# Design review: a minibinder against an acyl-CoA N-acyltransferase

The target is an acyl-CoA N-acyltransferase from Magnoliopsida.

Target sequence: MATSGAATGSSSPPEGEVPKIVWNERQGRFETEDKKAYLGYVLRQDGKVMDIVHTFVPSSKRGMGLASHLCVAAFNHAESHSLSVIPSCSYVSARDLRVEA

Starting binder sequence: QSLIRFLIEFFQYPEKEMIRIFKEALKRVRKRFSKESVRFGERVIERAKRDDNAPMYFYLYFLEYPENADILKKAMKEYAKENNLPKEKLNQ

In silico complex, binder last:
């Protein structure tokens, strides 16, 4: 009766893959594990300000909410370390619209 | 609660719902805000529709118009509650 050891290979637990965001301190980024989507920052004012200078999500990864995951990771980090956050690339874009009007 | 904690919770909504919440809240309170801050909010909404980085544009509004923050946050919370909008994880 060794056939009772043939486990069902059809049990498929739910997909457990939430996009994992990794902090790359050396390069100043929060990024996916494959490094293809990221939020880049520069520390300013003696490391008290996190200046978010660009965010990139390739088109192949759209629809996964990665921009929100990256932002949440950065904001959680900033809150945990008592940093202020400046979104320079978004600020320049929106300010250009305001200033040029 | 702090603006950052409010925004972390707000960012849990799907992008379409974030845009809807912000837009409808701004509509409700616009007469209490300067014309400049309302126009800026409208541009924020348009950029959020086009770019993958909608959360940062909403944060930018609160940085540019901190005097509007309490009123706008309250309206956003009220709108979301009244419409039973789900707080979904982004991976749904």
């Amino acid at each position: 009766m060794a056939t009772s050891g043939a486990a069902t290979g059809s049990s498929s637990p739910p997909e457990g893959e939430v996009p994992k965001i990794v902090w790359n301190e050396r390069q100043g980024r929060f990024e996916t594990e494959d490094k293809k989507a990221y939020l880049g920052y520069v520390l300013r004012q003696d490391g008290k300000v996190m200046d978010i200078v660009h965010t990139f999500v390739p088109s192949s990864k759209r629809g996964m909410g990665l921009a929100s995951h990256l932002c949440v990771a950065a904001f959680n980090h900033a809150e945990s370390h008592s940093l202020s956050v400046i979104p320079s690339c978004s600020y320049v874009s929106a300010r250009d619209l305001r200033v040029e009007a | 609660q702090s603006l950052i904690r409010f925004l972390i919770e707000f960012f849990q909504y799907p992008e379409k719902e974030m845009i809807r919440i912000f837009k409808e809240a701004l509509k409700r309170v616009r007469k209490r805000f300067s014309k400049e801050s309302v126009r800026f909010g409208e541009r924020v909404i348009e950029r959020a529709k086009r770019d993958d980085n909608a959360p940062m544009y909403f944060y930018l509004y609160f940085l540019e118009y901190p005097e509007n923050a309490d009123i706008l946050k309250k309206a956003m919370k009220e709108y979301a509650k009244e419409n039973n909008l789900p707080k979904e994880k982004l991976n749904q």

All structures and outcomes described here are computed predictions, and none has been checked by experiment.

## Mutant 1: M56->S/Y65->W

In the starting design, the first template, M56 on helix 4 packs against target I52, C71, F75 and P87, while loop residue Y65 grazes target R98. With M56->S/Y65->W in place, predicted binding is weaker than for the template, so neither change is kept.

S56 only brushes target C71, P87 and S90, while W65 rests against target R98. Losing methionine's hydrophobic packing probably outweighs anything tryptophan adds, although the two effects are not separated.

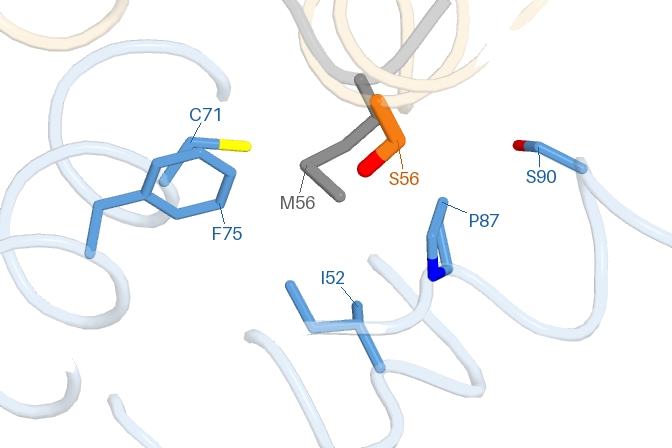
M56->S beside target I52, C71, F75, P87 and S90, with the old side chain in gray, the new one in orange and target residues in blue. In every panel, a dashed line is a polar contact in that particular model; a bond that most other predictions lack is treated as absent in the text.

## Mutant 2: R47->K/N91->S

Binder R47, on helix 3, hydrogen-bonds to the backbone of target S93 and lies against L97; binder N91 skims target V18. Against the target, R47->K/N91->S makes for an essentially unchanged binder in the prediction, and the template stays.

K47 keeps the L97 contact but loses the backbone bond. Binder Y57 gains a hydrogen bond to S93, which may compensate, and S91 has no stable contact with the target.

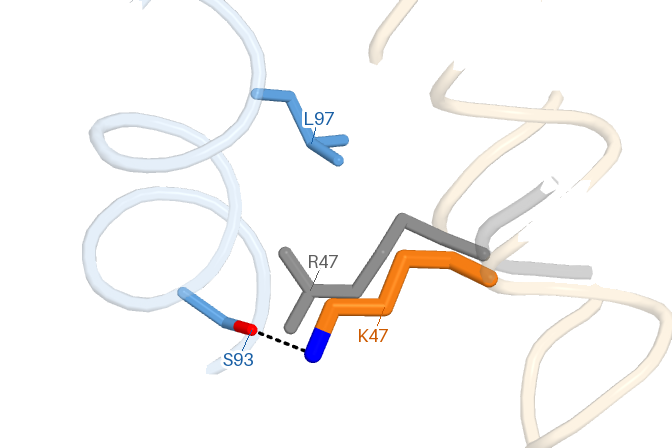
R47->K with target S93 and L97.

## Mutant 3: R43->I

Binder R43, also on helix 3, leans on target L97. Once R43->I is in the sequence, affinity is expected to be lower, so arginine stays.

I43 still packs against L97, and the contacts do not explain the loss. A long, flexible, charged side chain may suit this spot better than a branched hydrophobic one.

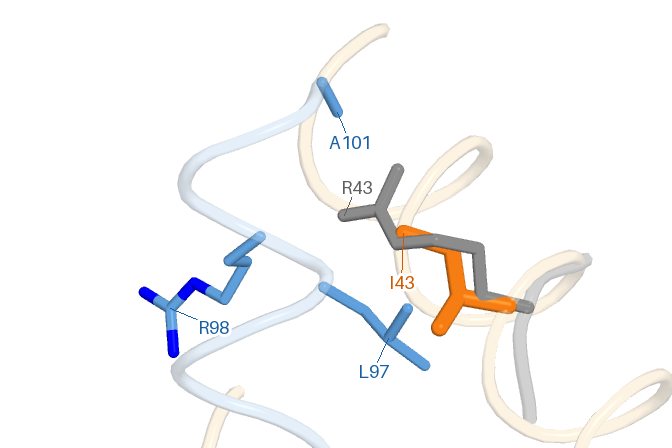
R43->I with target L97, R98 and A101.

## Mutant 4: R43->W

The same arginine, lying against target L97, now becomes a large aromatic residue. Introducing R43->W into the binder decreases its predicted affinity, and the change is dropped.

W43 makes no lasting target contact. Binder R47 also loses target L97 and binder L60 loses target A94, although binder P55 gains target A67. The rigid ring seems to unsettle nearby packing without replacing it.

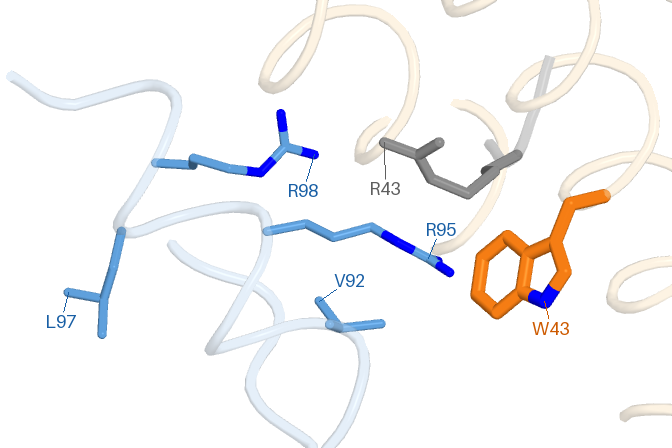
R43->W with target V92, R95, L97 and R98.

## Mutant 5: F11->E/L90->M

Binder F11, on helix 1, covers target C71, V72 and F75, and binder loop residue L90 meets target H69. With F11->E/L90->M in place, modelled binding is far weaker than for the template, which is retained.

The mutant cannot be placed reliably on the target, so its contacts are unknown. Forcing a carboxylate onto a hydrophobic patch is the likelier cause, since it must shed water with little in return, but M90 may contribute.

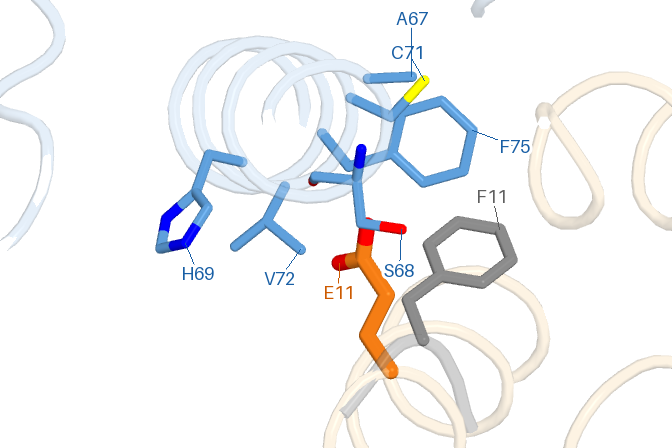
F11->E, overlaid on the template's pose, with target A67, S68, H69, C71, V72 and F75.

## Mutant 6: F40->M/E64->V

Binder F40, on helix 3, packs against target A94 and R98, and binder E64, on helix 4, forms a salt bridge with that same arginine. F40->M/E64->V is predicted to make for a much worse binder and is set aside.

No dependable bound arrangement emerges. Target R98 loses an aromatic neighbor and a countercharge together, which could explain the drop, but neither change can be blamed individually.

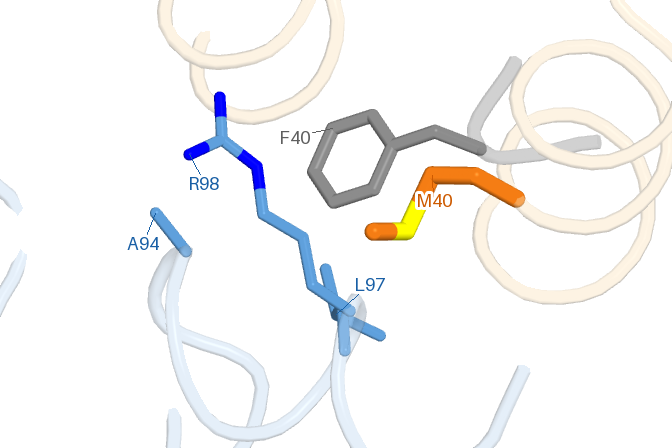
F40->M with target A94, L97 and R98.

## Mutant 7: I8->R

Binder I8, on helix 1, sits against target F75 and N76. Once I8->R is in the sequence, computed affinity is far lower, so isoleucine stays.

R8 still touches target F75, hydrogen-bonds to N76 and forms a salt bridge with E79, while binder R5 loses its packing against E79. The two arginines may compete for one carboxylate, and the new polar bonds apparently cannot replace a compact hydrophobic side chain beside F75.

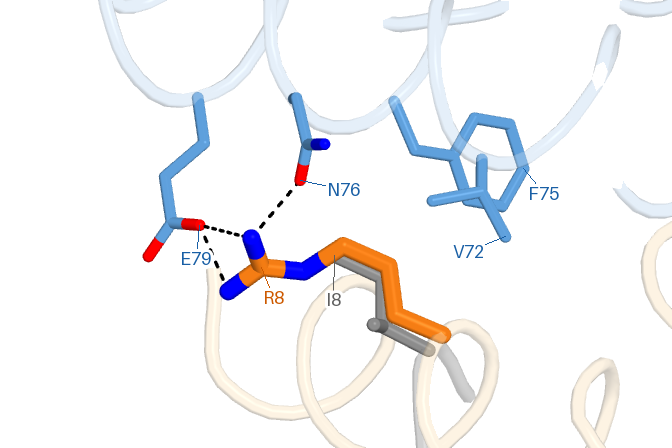
I8->R with target V72, F75, N76 and E79.

## Mutant 8: N53->Q

Binder N53 lies in the loop before helix 4 and contacts target T55. Introducing N53->Q leaves predicted affinity about the same, and the template keeps asparagine.

Q53 also rests on T55, and binder P55 picks up target A67. Lengthening the amide side chain by one methylene appears to offer little new chemistry.

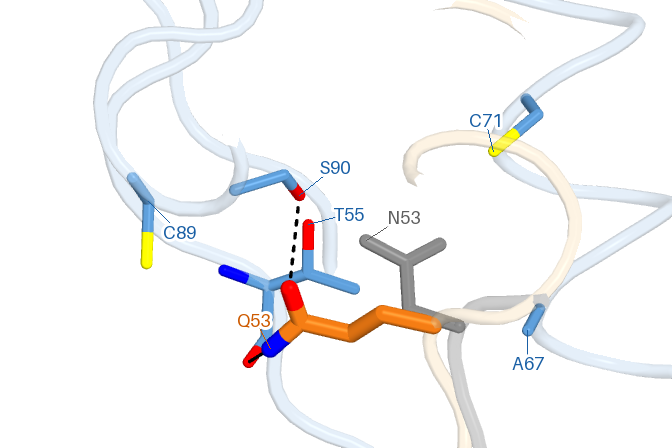
N53->Q with target T55, A67, C71, C89 and S90.

## Mutant 9: N53->W

The same loop asparagine, whose partner is target T55, now becomes tryptophan. With N53->W in place, predicted binding is stronger, and this mutant becomes the template.

W53 keeps T55 and also reaches target L39, F56, V57, A67, L70 and C71. The indole appears to fill a largely hydrophobic pocket between the target's strands and a helix, which neither amide fills. As the only change, it takes the credit.

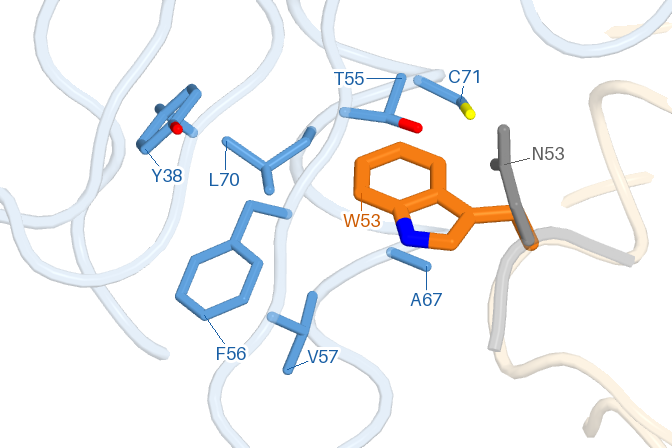
N53->W with target Y38, T55, F56, V57, A67, L70 and C71.

## Mutant 10: W53->N/P55->A

Binder W53 occupies that pocket, and P55, early in helix 4, packs against target S68 and C71. W53->N/P55->A makes for a worse binder in the prediction, so the template stands.

N53 touches and hydrogen-bonds to target T55 but gives up the rest of the pocket, and A55 retains only target C71. Emptying the pocket probably explains much of the loss, leaving proline's own contribution unclear.

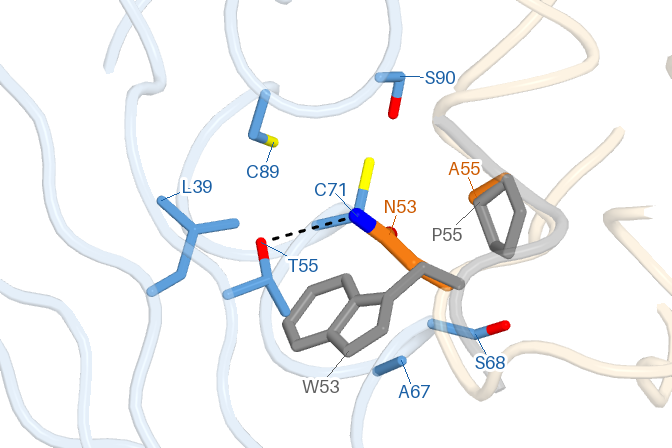
W53->N/P55->A with target L39, T55, A67, S68, C71, C89 and S90.

## Mutant 11: R43->D/M56->S

In the current template, R43 has no persistent target contact, while M56 packs against target I52 and C71. Once R43->D/M56->S is in the sequence, affinity is expected to be much lower, and both changes are discarded.

D43 grazes target R98, S56 trades hydrophobic packing for a hydrogen bond to target S90, and binder P55 gains target A67. Both mutants carrying S56 fare worse, suggesting that this position needs nonpolar bulk. Aspartate, which reverses the charge and is a poor helix former, may add to the cost.

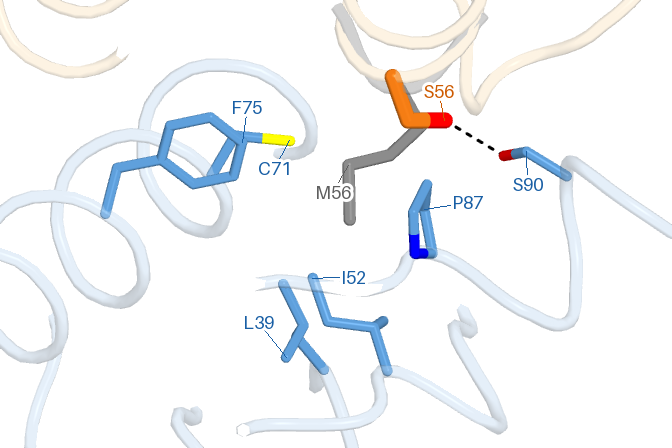
M56->S with target L39, I52, C71, F75, P87 and S90.

## Mutant 12: Q12->K/N91->S

Binder Q12, on helix 1, lightly touches target V72, and binder N91, near the C terminus, now has no regular target partner. Introducing Q12->K/N91->S increases modelled affinity, and both changes join W53 in the template.

Neither new residue holds a steady target contact, though binder I4 gains packing against target E79. The contacts give no clear explanation. N91->S also appears in the neutral mutant 2, which hints at a role for K12 without isolating it.

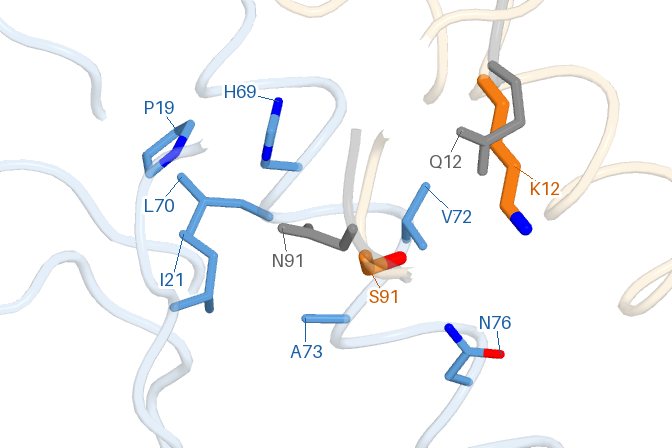
Q12->K/N91->S with target P19, I21, H69, L70, V72, A73 and N76.

## Mutant 13: V44->A/W53->N

Binder V44, on helix 3, just reaches target L97, while W53 fills the pocket beside target T55. With V44->A/W53->N in place, predicted binding is far weaker than for the template, which is kept.

A44 still skims L97, but N53 only brushes target T55 and A67. Binder L7 loses target F75, and binder R47 loses its bond to the target S93 backbone. The vacated pocket is a likely cause, and the smaller A44 may also loosen the binder's own packing.

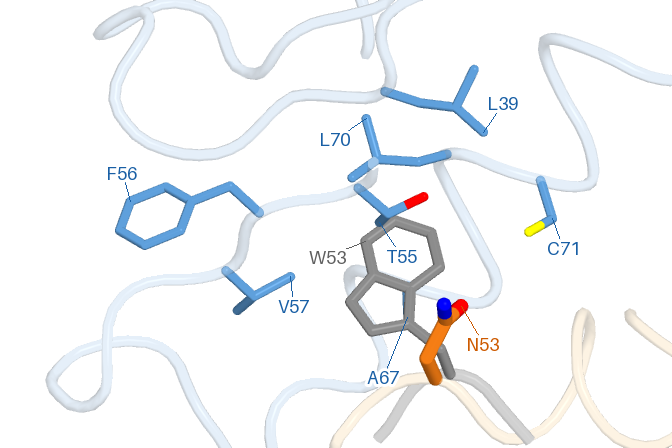
W53->N with target L39, T55, F56, V57, A67, L70 and C71.

## Mutant 14: E36->K/W53->N

Binder E36, on helix 3, has no consistent target contact, whereas W53 spans the pocket from target L39 to C71. E36->K/W53->N is computed to make for a worse binder and is not carried forward.

K36 finds no steady partner either, and N53 packs only against target T55. Binder D52 gains a salt bridge with target R62, and binder M56 regains target F75, but these apparently cannot make up for the missing indole.

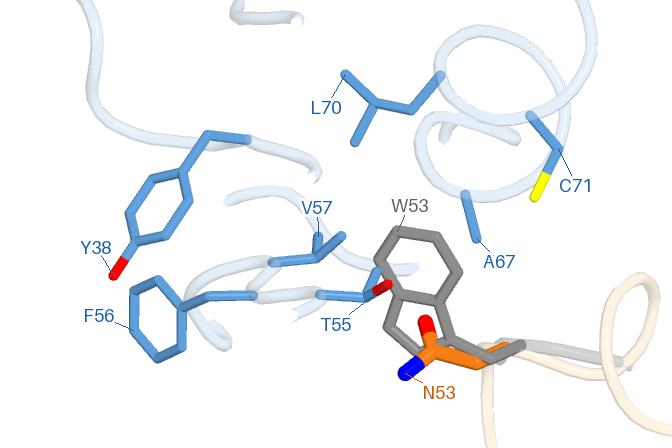
W53->N with target Y38, T55, F56, V57, A67, L70 and C71.

## Mutant 15: I4->M/L63->Y

Binder I4, on helix 1, lies against target F75 and E79, and binder L63, on helix 4, against target P87. Once I4->M/L63->Y is in the sequence, predicted affinity is higher, and this mutant becomes the template.

M4 keeps the same partners, while Y63 covers target I86 as well as P87. Binder D52 gains a hydrogen bond to the target G63 backbone, and binder Y57 and E64 now pack against target S90 and Y91, respectively; binder L7 loses target F75. The broader ring and a small resettling of the interface may both help, but the credit cannot be divided between the changes.

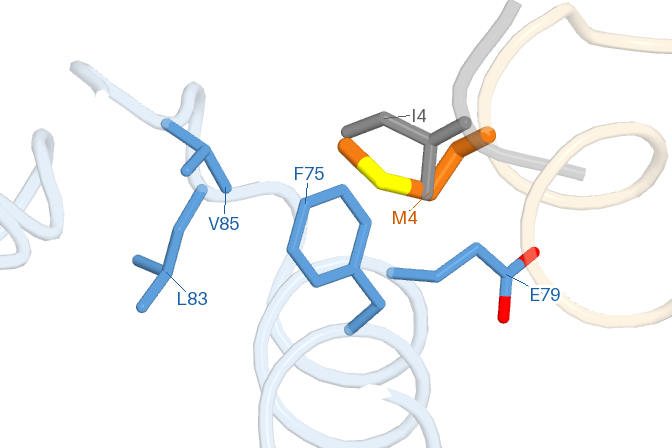
I4->M with target F75, E79, L83 and V85.

## Mutant 16: W53->F/Y59->V

Binder W53 sits in its pocket, and Y59, on helix 4, packs against target F75, V85 and P87 while hydrogen-bonding to the V85 backbone. Introducing W53->F/Y59->V decreases predicted affinity, so the template stays.

F53 touches the same residues as tryptophan, while binder V59 keeps F75 and P87 but loses V85 entirely. Elsewhere, hydrogen bonds to target S93 and G63 and packing against S68 disappear, while binder M4, F11 and P55 gain target A78, V72 and A67, respectively. Losing tyrosine's reach and hydroxyl is a plausible cause, though phenylalanine may also fill the pocket less fully.

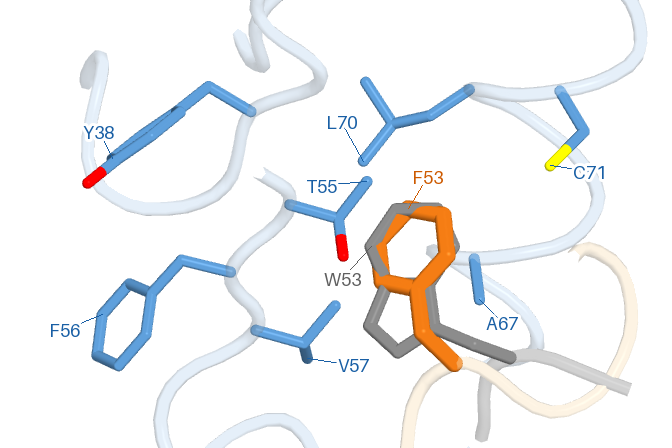
W53->F with target Y38, T55, F56, V57, A67, L70 and C71.

## The final design and what the target wants

The best design is mutant 15, which carries I4->M/Q12->K/N53->W/L63->Y/N91->S relative to the start. It is predicted to bind far better than the starting design, and its interface is modelled with confidence.

Final binder sequence: QSLMRFLIEFFKYPEKEMIRIFKEALKRVRKRFSKESVRFGERVIERAKRDDWAPMYFYLYFYEYPENADILKKAMKEYAKENNLPKEKLSQ

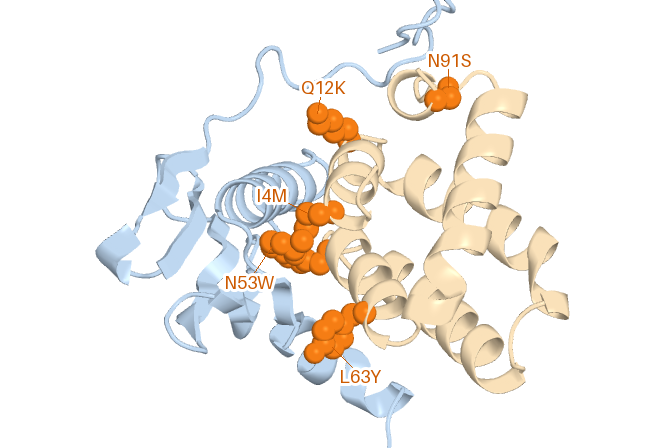
The final complex, with the target in pale blue, the binder in pale orange and side chains that differ from the start as orange spheres.

The predictions most clearly favor tryptophan at binder position 53, in the pocket lined by target L39, T55, F56, V57, A67, L70 and C71. They also favor hydrophobic cover for the surface around target C71, F75 and P87, supplied by binder M4, I8 and F11 on helix 1 and P55, M56, Y59 and Y63 on helix 4. Within that group, only position 8 is tested alone.

Around this core, the favored design pairs binder R5 with target E79, binder D52 with target R62, and binder E64 and F40 with target R98. Binder R47 and Y59 hydrogen-bond to the target backbone, although lysine appears tolerated at 47. Arginine is preferred to isoleucine or tryptophan at binder position 43. Binder K12, which rests on target V72 in the final model, is favored together with S91.

The predictions argue against charged residues at binder position 8 and probably 11, against small side chains at 53 and probably 56 and 59, and against replacing F40 and E64 together. Above all, they disfavor giving up hydrophobic packing in exchange for a new hydrogen bond or salt bridge.